Engineer: The target is a GGDEF domain-containing protein from Holdemanella, possibly just one domain of it.

Target sequence: MTNVSVKPKLNNKEHCCFLILDVDAFKSVNDNYGHAAGDKVLENLGLLFKNHFRQSDIVGRIGGDEFIILIQDENIAESRIQSLLQKVNELKIEELKDFKLSIRIGIAFAPKDGTTFMELYRHADQALYQTKRTGKNNYKICKNDEI

Starting nanobody: QVQLQESGGGLVMTGGSLRLSCAVSGRSADSYIFAWFRQAPGKEREFVSGMVFFADLTYSADSVKDRFTISRDKTKNTVYLQMNSLKPEDTAVYYCAAVDIEEAKVTSEAEEFDYWGQGTQVTVSS

In silico complex, binder last:
Amino acid sequence: MTNVSVKPKLNNKEHCCFLILDVDAFKSVNDNYGHAAGDKVLENLGLLFKNHFRQSDIVGRIGGDEFIILIQDENIAESRIQSLLQKVNELKIEELKDFKLSIRIGIAFAPKDGTTFMELYRHADQALYQTKRTGKNNYKICKNDEI
Amino acid sequence: QVQLQESGGGLVMTGGSLRLSCAVSGRSADSYIFAWFRQAPGKEREFVSGMVFFADLTYSADSVKDRFTISRDKTKNTVYLQMNSLKPEDTAVYYCAAVDIEEAKVTSEAEEFDYWGQGTQVTVSS
């Protein structure tokens, strides 16, 4: 008796959406409002992301101001992304007074953009980098239509 | 080559808590996805909780997600399993396992973990 087949539960579907997010102007938040205010921003965003997505979806933080979200669906509706951006814009943190928070998002899809964690991470990170060329409070989907 | 050593098992009363440790050596834990598995006598080994170490990204079996928490300490190169509200049915040998993140699939196919510790016994008495 040798067959013990055990499946990890990182993702139990053949498809997923892989998101990398960062906080716009986070260095400026720390510089203008202090390190404690920056920590509050990250704490509030973590809760917001966990509440915005299903329990089966996975939310993690890489460090600094970057987050990873893995959604166990083949697609994510643009309205859901826009809702997330709006919720971040509406987030009220006393230490920031009237400063409006925003985020940028890079998105990749499995299996189209890769099947391993690192393949998806690299593609989503590339898409996130491209958002920084077009402004704040925005998202990009990985463009991988040649290969 | 990465090596995994579990510790922290023992005897505990129903309703009690334990924290298991998985000390990672030979390689940086940042390069791996880790998981805890458990095996009760005469039963199949089953998934408990897992994490992508560098990203602090965690996931757990539905049966334990409200009671068990996987975590890490980057400085100590160590993965933990905090087990609360323990029940007799949690009695098992608990194993730490790892797979290279470059080879870890996120699609729904089963992923085999390549590296395993020797296990630590957890016994929950009534």

Analyst: The structures and outcomes discussed here are a model's predictions, plausible but never checked by experiment.

Engineer: Numbering sequentially along the nanobody, what does alanine 55 to tyrosine do in CDR2?

Analyst: It gives a poorer predicted binder. Alanine only grazed the target, while tyrosine packs against its Ile62, Phe117 and Tyr121. But the pose shifts and the binder's Phe54 loses Ile62 and Phe117, so the new ring probably displaces its neighbor.

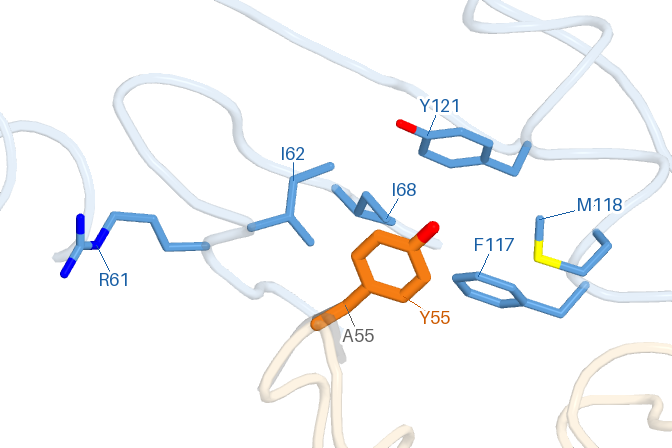
Alanine 55 to tyrosine near target Ile62, Phe117 and Tyr121, with the old side chain gray, the new one orange and the target blue. Dashes in these pictures mark polar contacts in a single prediction; the text counts only contacts that most of the models share.

Engineer: Back on the starting design, what about tyrosine 59 to tryptophan in CDR2, with alanine 110 to phenylalanine in CDR3?

Analyst: Predicted binding is essentially unchanged. Tryptophan meets the same target residues as tyrosine, Lys9, Leu10 and Ile58, and position 110 stays peripheral. The added bulk seems to find little to do, and neither mutation is kept.

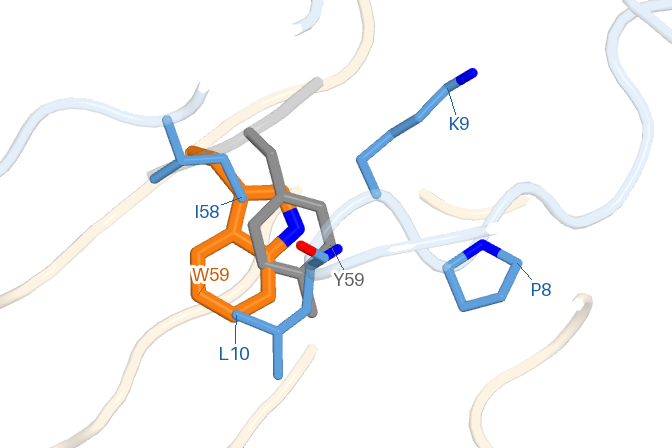
Tyrosine 59 to tryptophan beside target Lys9, Leu10 and Ile58.

Engineer: And phenylalanine 54 to leucine, with glutamate 102 to glycine and glutamate 111 to aspartate in CDR3?

Analyst: That is far less likely to bind, by the model, which cannot place it reliably. Phe54 lay against target Ile62, Phe117, Met118 and Tyr121, Glu102 paired with Arg122, and Glu111 touched Pro8. Losing the salt bridge may matter, but the three effects can't be separated.

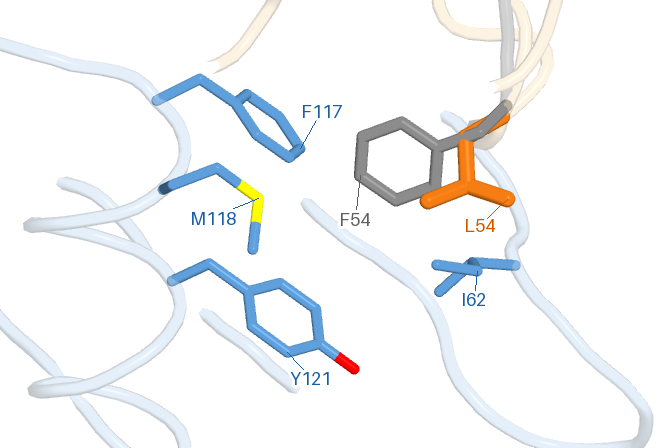
Phenylalanine 54 to leucine among target Ile62, Phe117, Met118 and Tyr121.

Engineer: How does threonine 107 to valine fare in CDR3?

Analyst: Predicted binding is reduced. Threonine rested on the target's Glu14 and Thr115, whereas valine merely brushes Leu10 in a shifted pose. The two are similar in size, so these polar neighbors may prefer the hydroxyl.

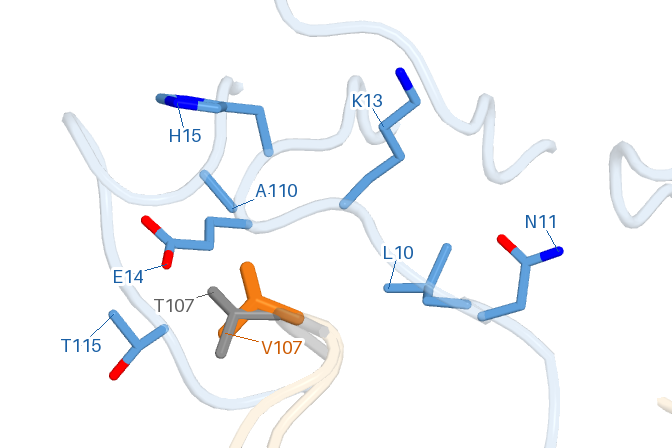
Threonine 107 to valine near target Leu10, Glu14 and Thr115.

Engineer: Next come tyrosine 59 to glutamine, alanine 104 to aspartate and lysine 105 to arginine.

Analyst: The modelled interface deteriorates sharply, leaving no trustworthy pose. Lys105 made little contact, but Tyr59 covered target Leu10 and Ile58, and Ala104 formed a backbone hydrogen bond with Phe117. Polar side chains may suit those hydrophobic surroundings poorly.

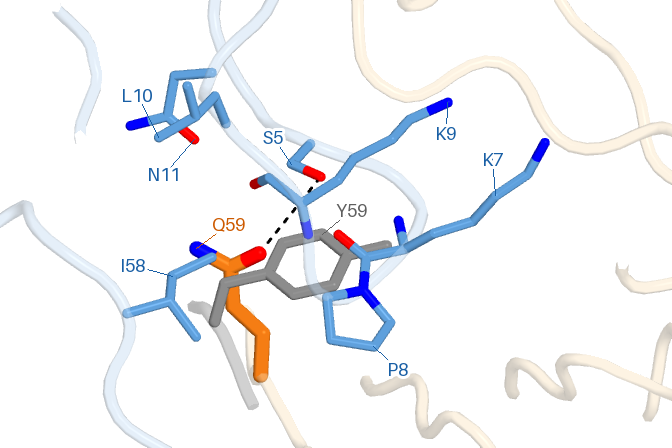
Tyrosine 59 to glutamine near target Lys9, Leu10 and Ile58.

Engineer: What about leucine 57 to valine, threonine 107 to glutamine and alanine 110 to glutamate?

Analyst: They make a much poorer predicted binder, with no dependable placement. Leu57 reached the target's strand residues Ile58, Gly60 and Ile68, where valine may fall short. Thr107's packing changes too, so the cause is uncertain.

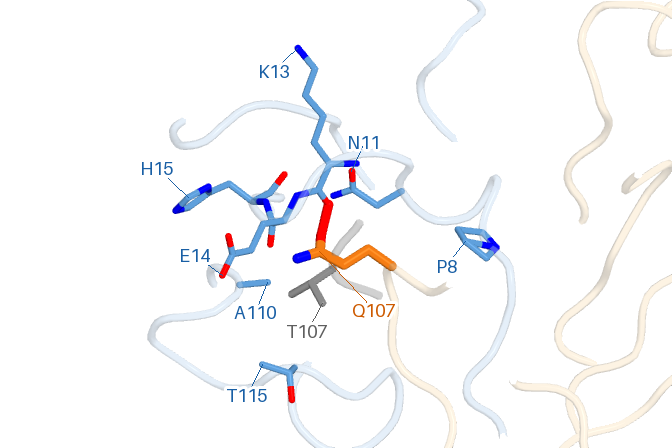
Threonine 107 to glutamine near target Glu14 and Thr115.

Engineer: And leucine 57 to methionine?

Analyst: That is expected to enhance affinity, and it becomes the working design. Methionine keeps target Ile58 and Ile68 and trades Gly60 for Phe117, while the binder's Phe54 gains Ile68. A longer, flexible side chain plausibly spans the strands and the adjoining helix better.

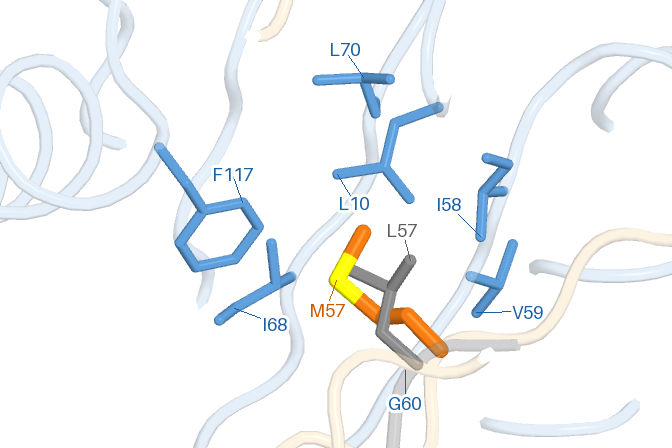
Leucine 57 to methionine among target Ile58, Ile68 and Phe117.

Engineer: On that design, what of alanine 55 to glutamine, tyrosine 59 to isoleucine and valine 106 to tyrosine?

Analyst: Predicted binding is greatly reduced, and the pose becomes uncertain. Ala55 and Val106 made backbone hydrogen bonds to target Arg61 and Thr115, respectively. Larger side chains could crowd such close approaches, though Tyr59 also loses its ring.

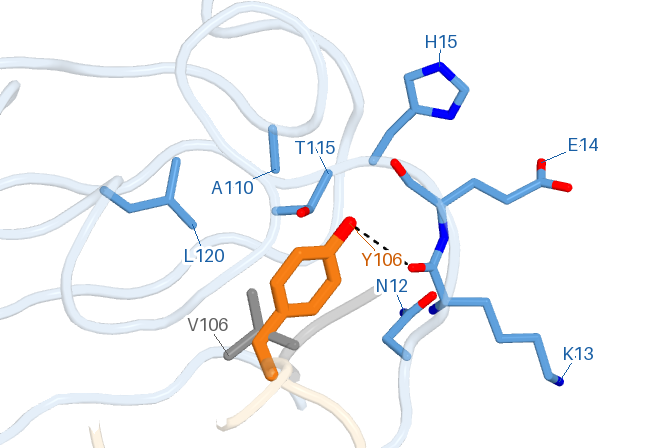
Valine 106 to tyrosine near target Glu14, Thr115 and Leu120.

Engineer: What follows from aspartate 56 to threonine, isoleucine 101 to tyrosine and glutamate 111 to lysine?

Analyst: By the model, binding is far less likely, and no convincing complex forms. Asp56 was marginal, but Ile101 sat on target Phe117 and Met118, and Glu111 lay against Lys9. Crowding at the helix or repulsion between lysines could be responsible.

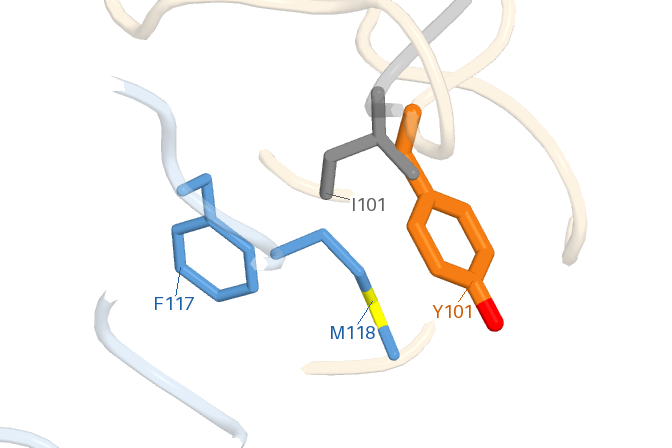
Isoleucine 101 to tyrosine beside target Phe117 and Met118.

Engineer: How about phenylalanine 54 to tryptophan?

Analyst: It is a much poorer predicted binder. Tryptophan retains target Ile62, Ile68, Phe117 and Tyr121 and adds Met118, so the contacts don't explain the decline. The site may simply be too tight for a double ring.

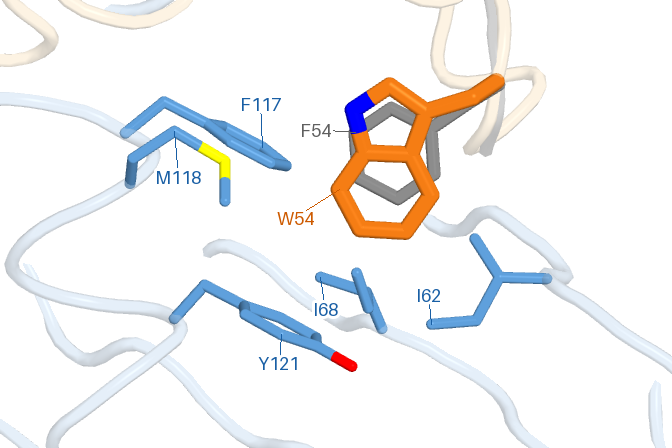
Phenylalanine 54 to tryptophan among target Ile62, Ile68, Phe117, Met118 and Tyr121.

Engineer: What do threonine 58 to lysine in CDR2 and lysine 105 to leucine in CDR3 do?

Analyst: The modelled interface improves, and both join the working design. Position 58 remains at the fringe. Lys105 packed only on target Thr116, but leucine also reaches Leu70, Phe117 and Leu120, a natural setting for a hydrophobic side chain. The pose shifts, loosening some CDR2 contacts, while the binder's Ile101 gains a backbone hydrogen bond to Met118 and its Glu112 pairs with Lys13. Leucine looks the likelier contributor, though it isn't tested alone.

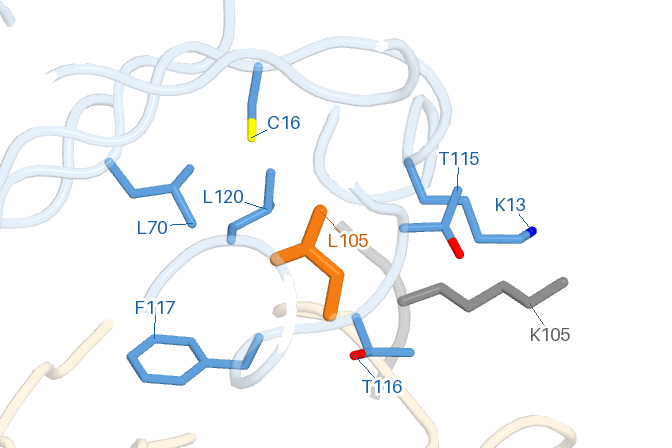
Lysine 105 to leucine near target Leu70, Thr116, Phe117 and Leu120.

Engineer: And glutamate 102 to arginine?

Analyst: That is expected to reduce affinity greatly. Glutamate packed on target Met118 and formed a salt bridge with Arg122. Arginine loses both and just skims Thr116 as the pose moves, which suggests the negative charge matters here.

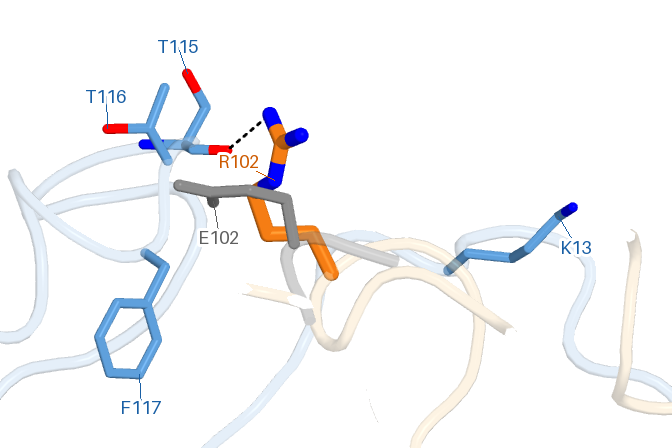
Glutamate 102 to arginine near target Thr116 and Phe117, with the old binder laid onto the new pose.

Engineer: What about tyrosine 59 to threonine, isoleucine 101 to tyrosine and glutamate 102 to proline?

Analyst: Predicted binding is sharply reduced, without a reliable pose. The mutations alter residues that held target Ile58, Phe117, Met118 and Arg122. Proline removes the charge and may distort the backbone beside a hydrogen bond, but no single culprit emerges.

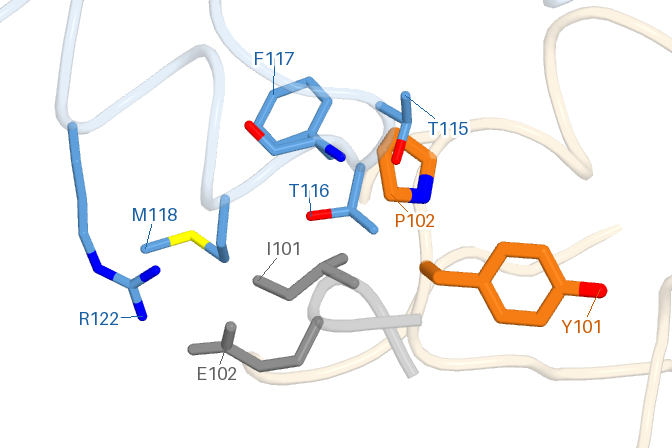
Glutamate 102 to proline and isoleucine 101 to tyrosine near target Phe117, Met118 and Arg122, laid onto the earlier design's pose.

Engineer: How do methionine 57 to phenylalanine and valine 106 to serine fare?

Analyst: The modelled interface deteriorates badly, and the nanobody binds in a different predicted pose. Phenylalanine keeps target Phe117 but swaps Ile58 and Ile68 for Leu10 and Leu70. Valine packed on Ile58 and Leu70, while serine makes no lasting contact, probably being too small and polar. Either mutation could drive the change.

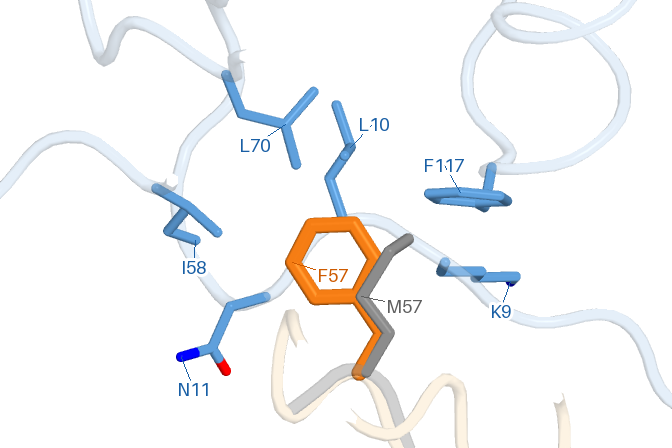
Methionine 57 to phenylalanine near target Leu10, Ile58, Leu70 and Phe117, with the old binder laid onto the new pose.

Engineer: And phenylalanine 54 to isoleucine, glutamate 109 to aspartate and glutamate 112 to leucine?

Analyst: Together they give a better predicted binder and are kept. In a shifted pose, isoleucine only grazes target Ile62 and Phe117, where the ring had packed, and position 109 loses its faint contact with Asn11. Position 112 exchanges the Lys13 salt bridge for packing on Lys7 and Pro8. That packing may help, but credit can't be assigned.

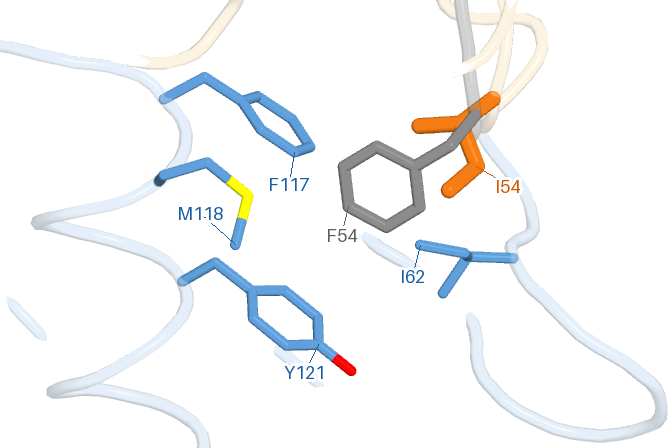
Phenylalanine 54 to isoleucine near target Ile62, Phe117, Met118 and Tyr121.

Engineer: Which design comes out best overall?

Analyst: This last one, a far better predicted binder than the start, with a confidently modelled interface. It carries Ile54, Met57, Lys58, Leu105, Asp109 and Leu112.

Final sequence: QVQLQESGGGLVMTGGSLRLSCAVSGRSADSYIFAWFRQAPGKEREFVSGMVFIADMKYSADSVKDRFTISRDKTKNTVYLQMNSLKPEDTAVYYCAAVDIEEALVTSDAELFDYWGQGTQVTVSS

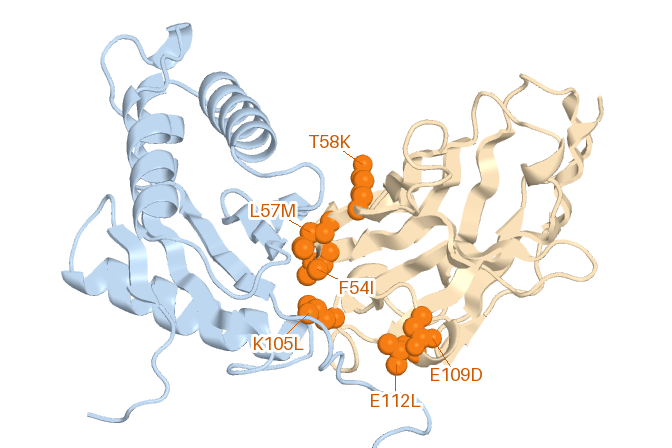
The whole final complex, with the target pale blue, the binder pale orange and side chains that differ from the start as orange spheres.

Engineer: So what does this target want from a binder?

Analyst: The predictions favor hydrophobic side chains around its Phe117 and the strand residues Ile58, Ile68 and Leu70. On the binder, that means flexible Met57, aliphatic Val52, Ile101, Leu105 and Val106, and an aromatic at 59, with Leu112 covering the target's Pro8. They also favor an acidic residue at 102 facing target Arg122, and small residues at 55 and 104, whose backbones hydrogen-bond to the target.

They disfavor tryptophan at 54, tyrosine at 55, arginine at 102 and valine in place of Thr107. Evidence against tyrosine at 101, or tyrosine or serine at 106, is weaker because those come only in combinations.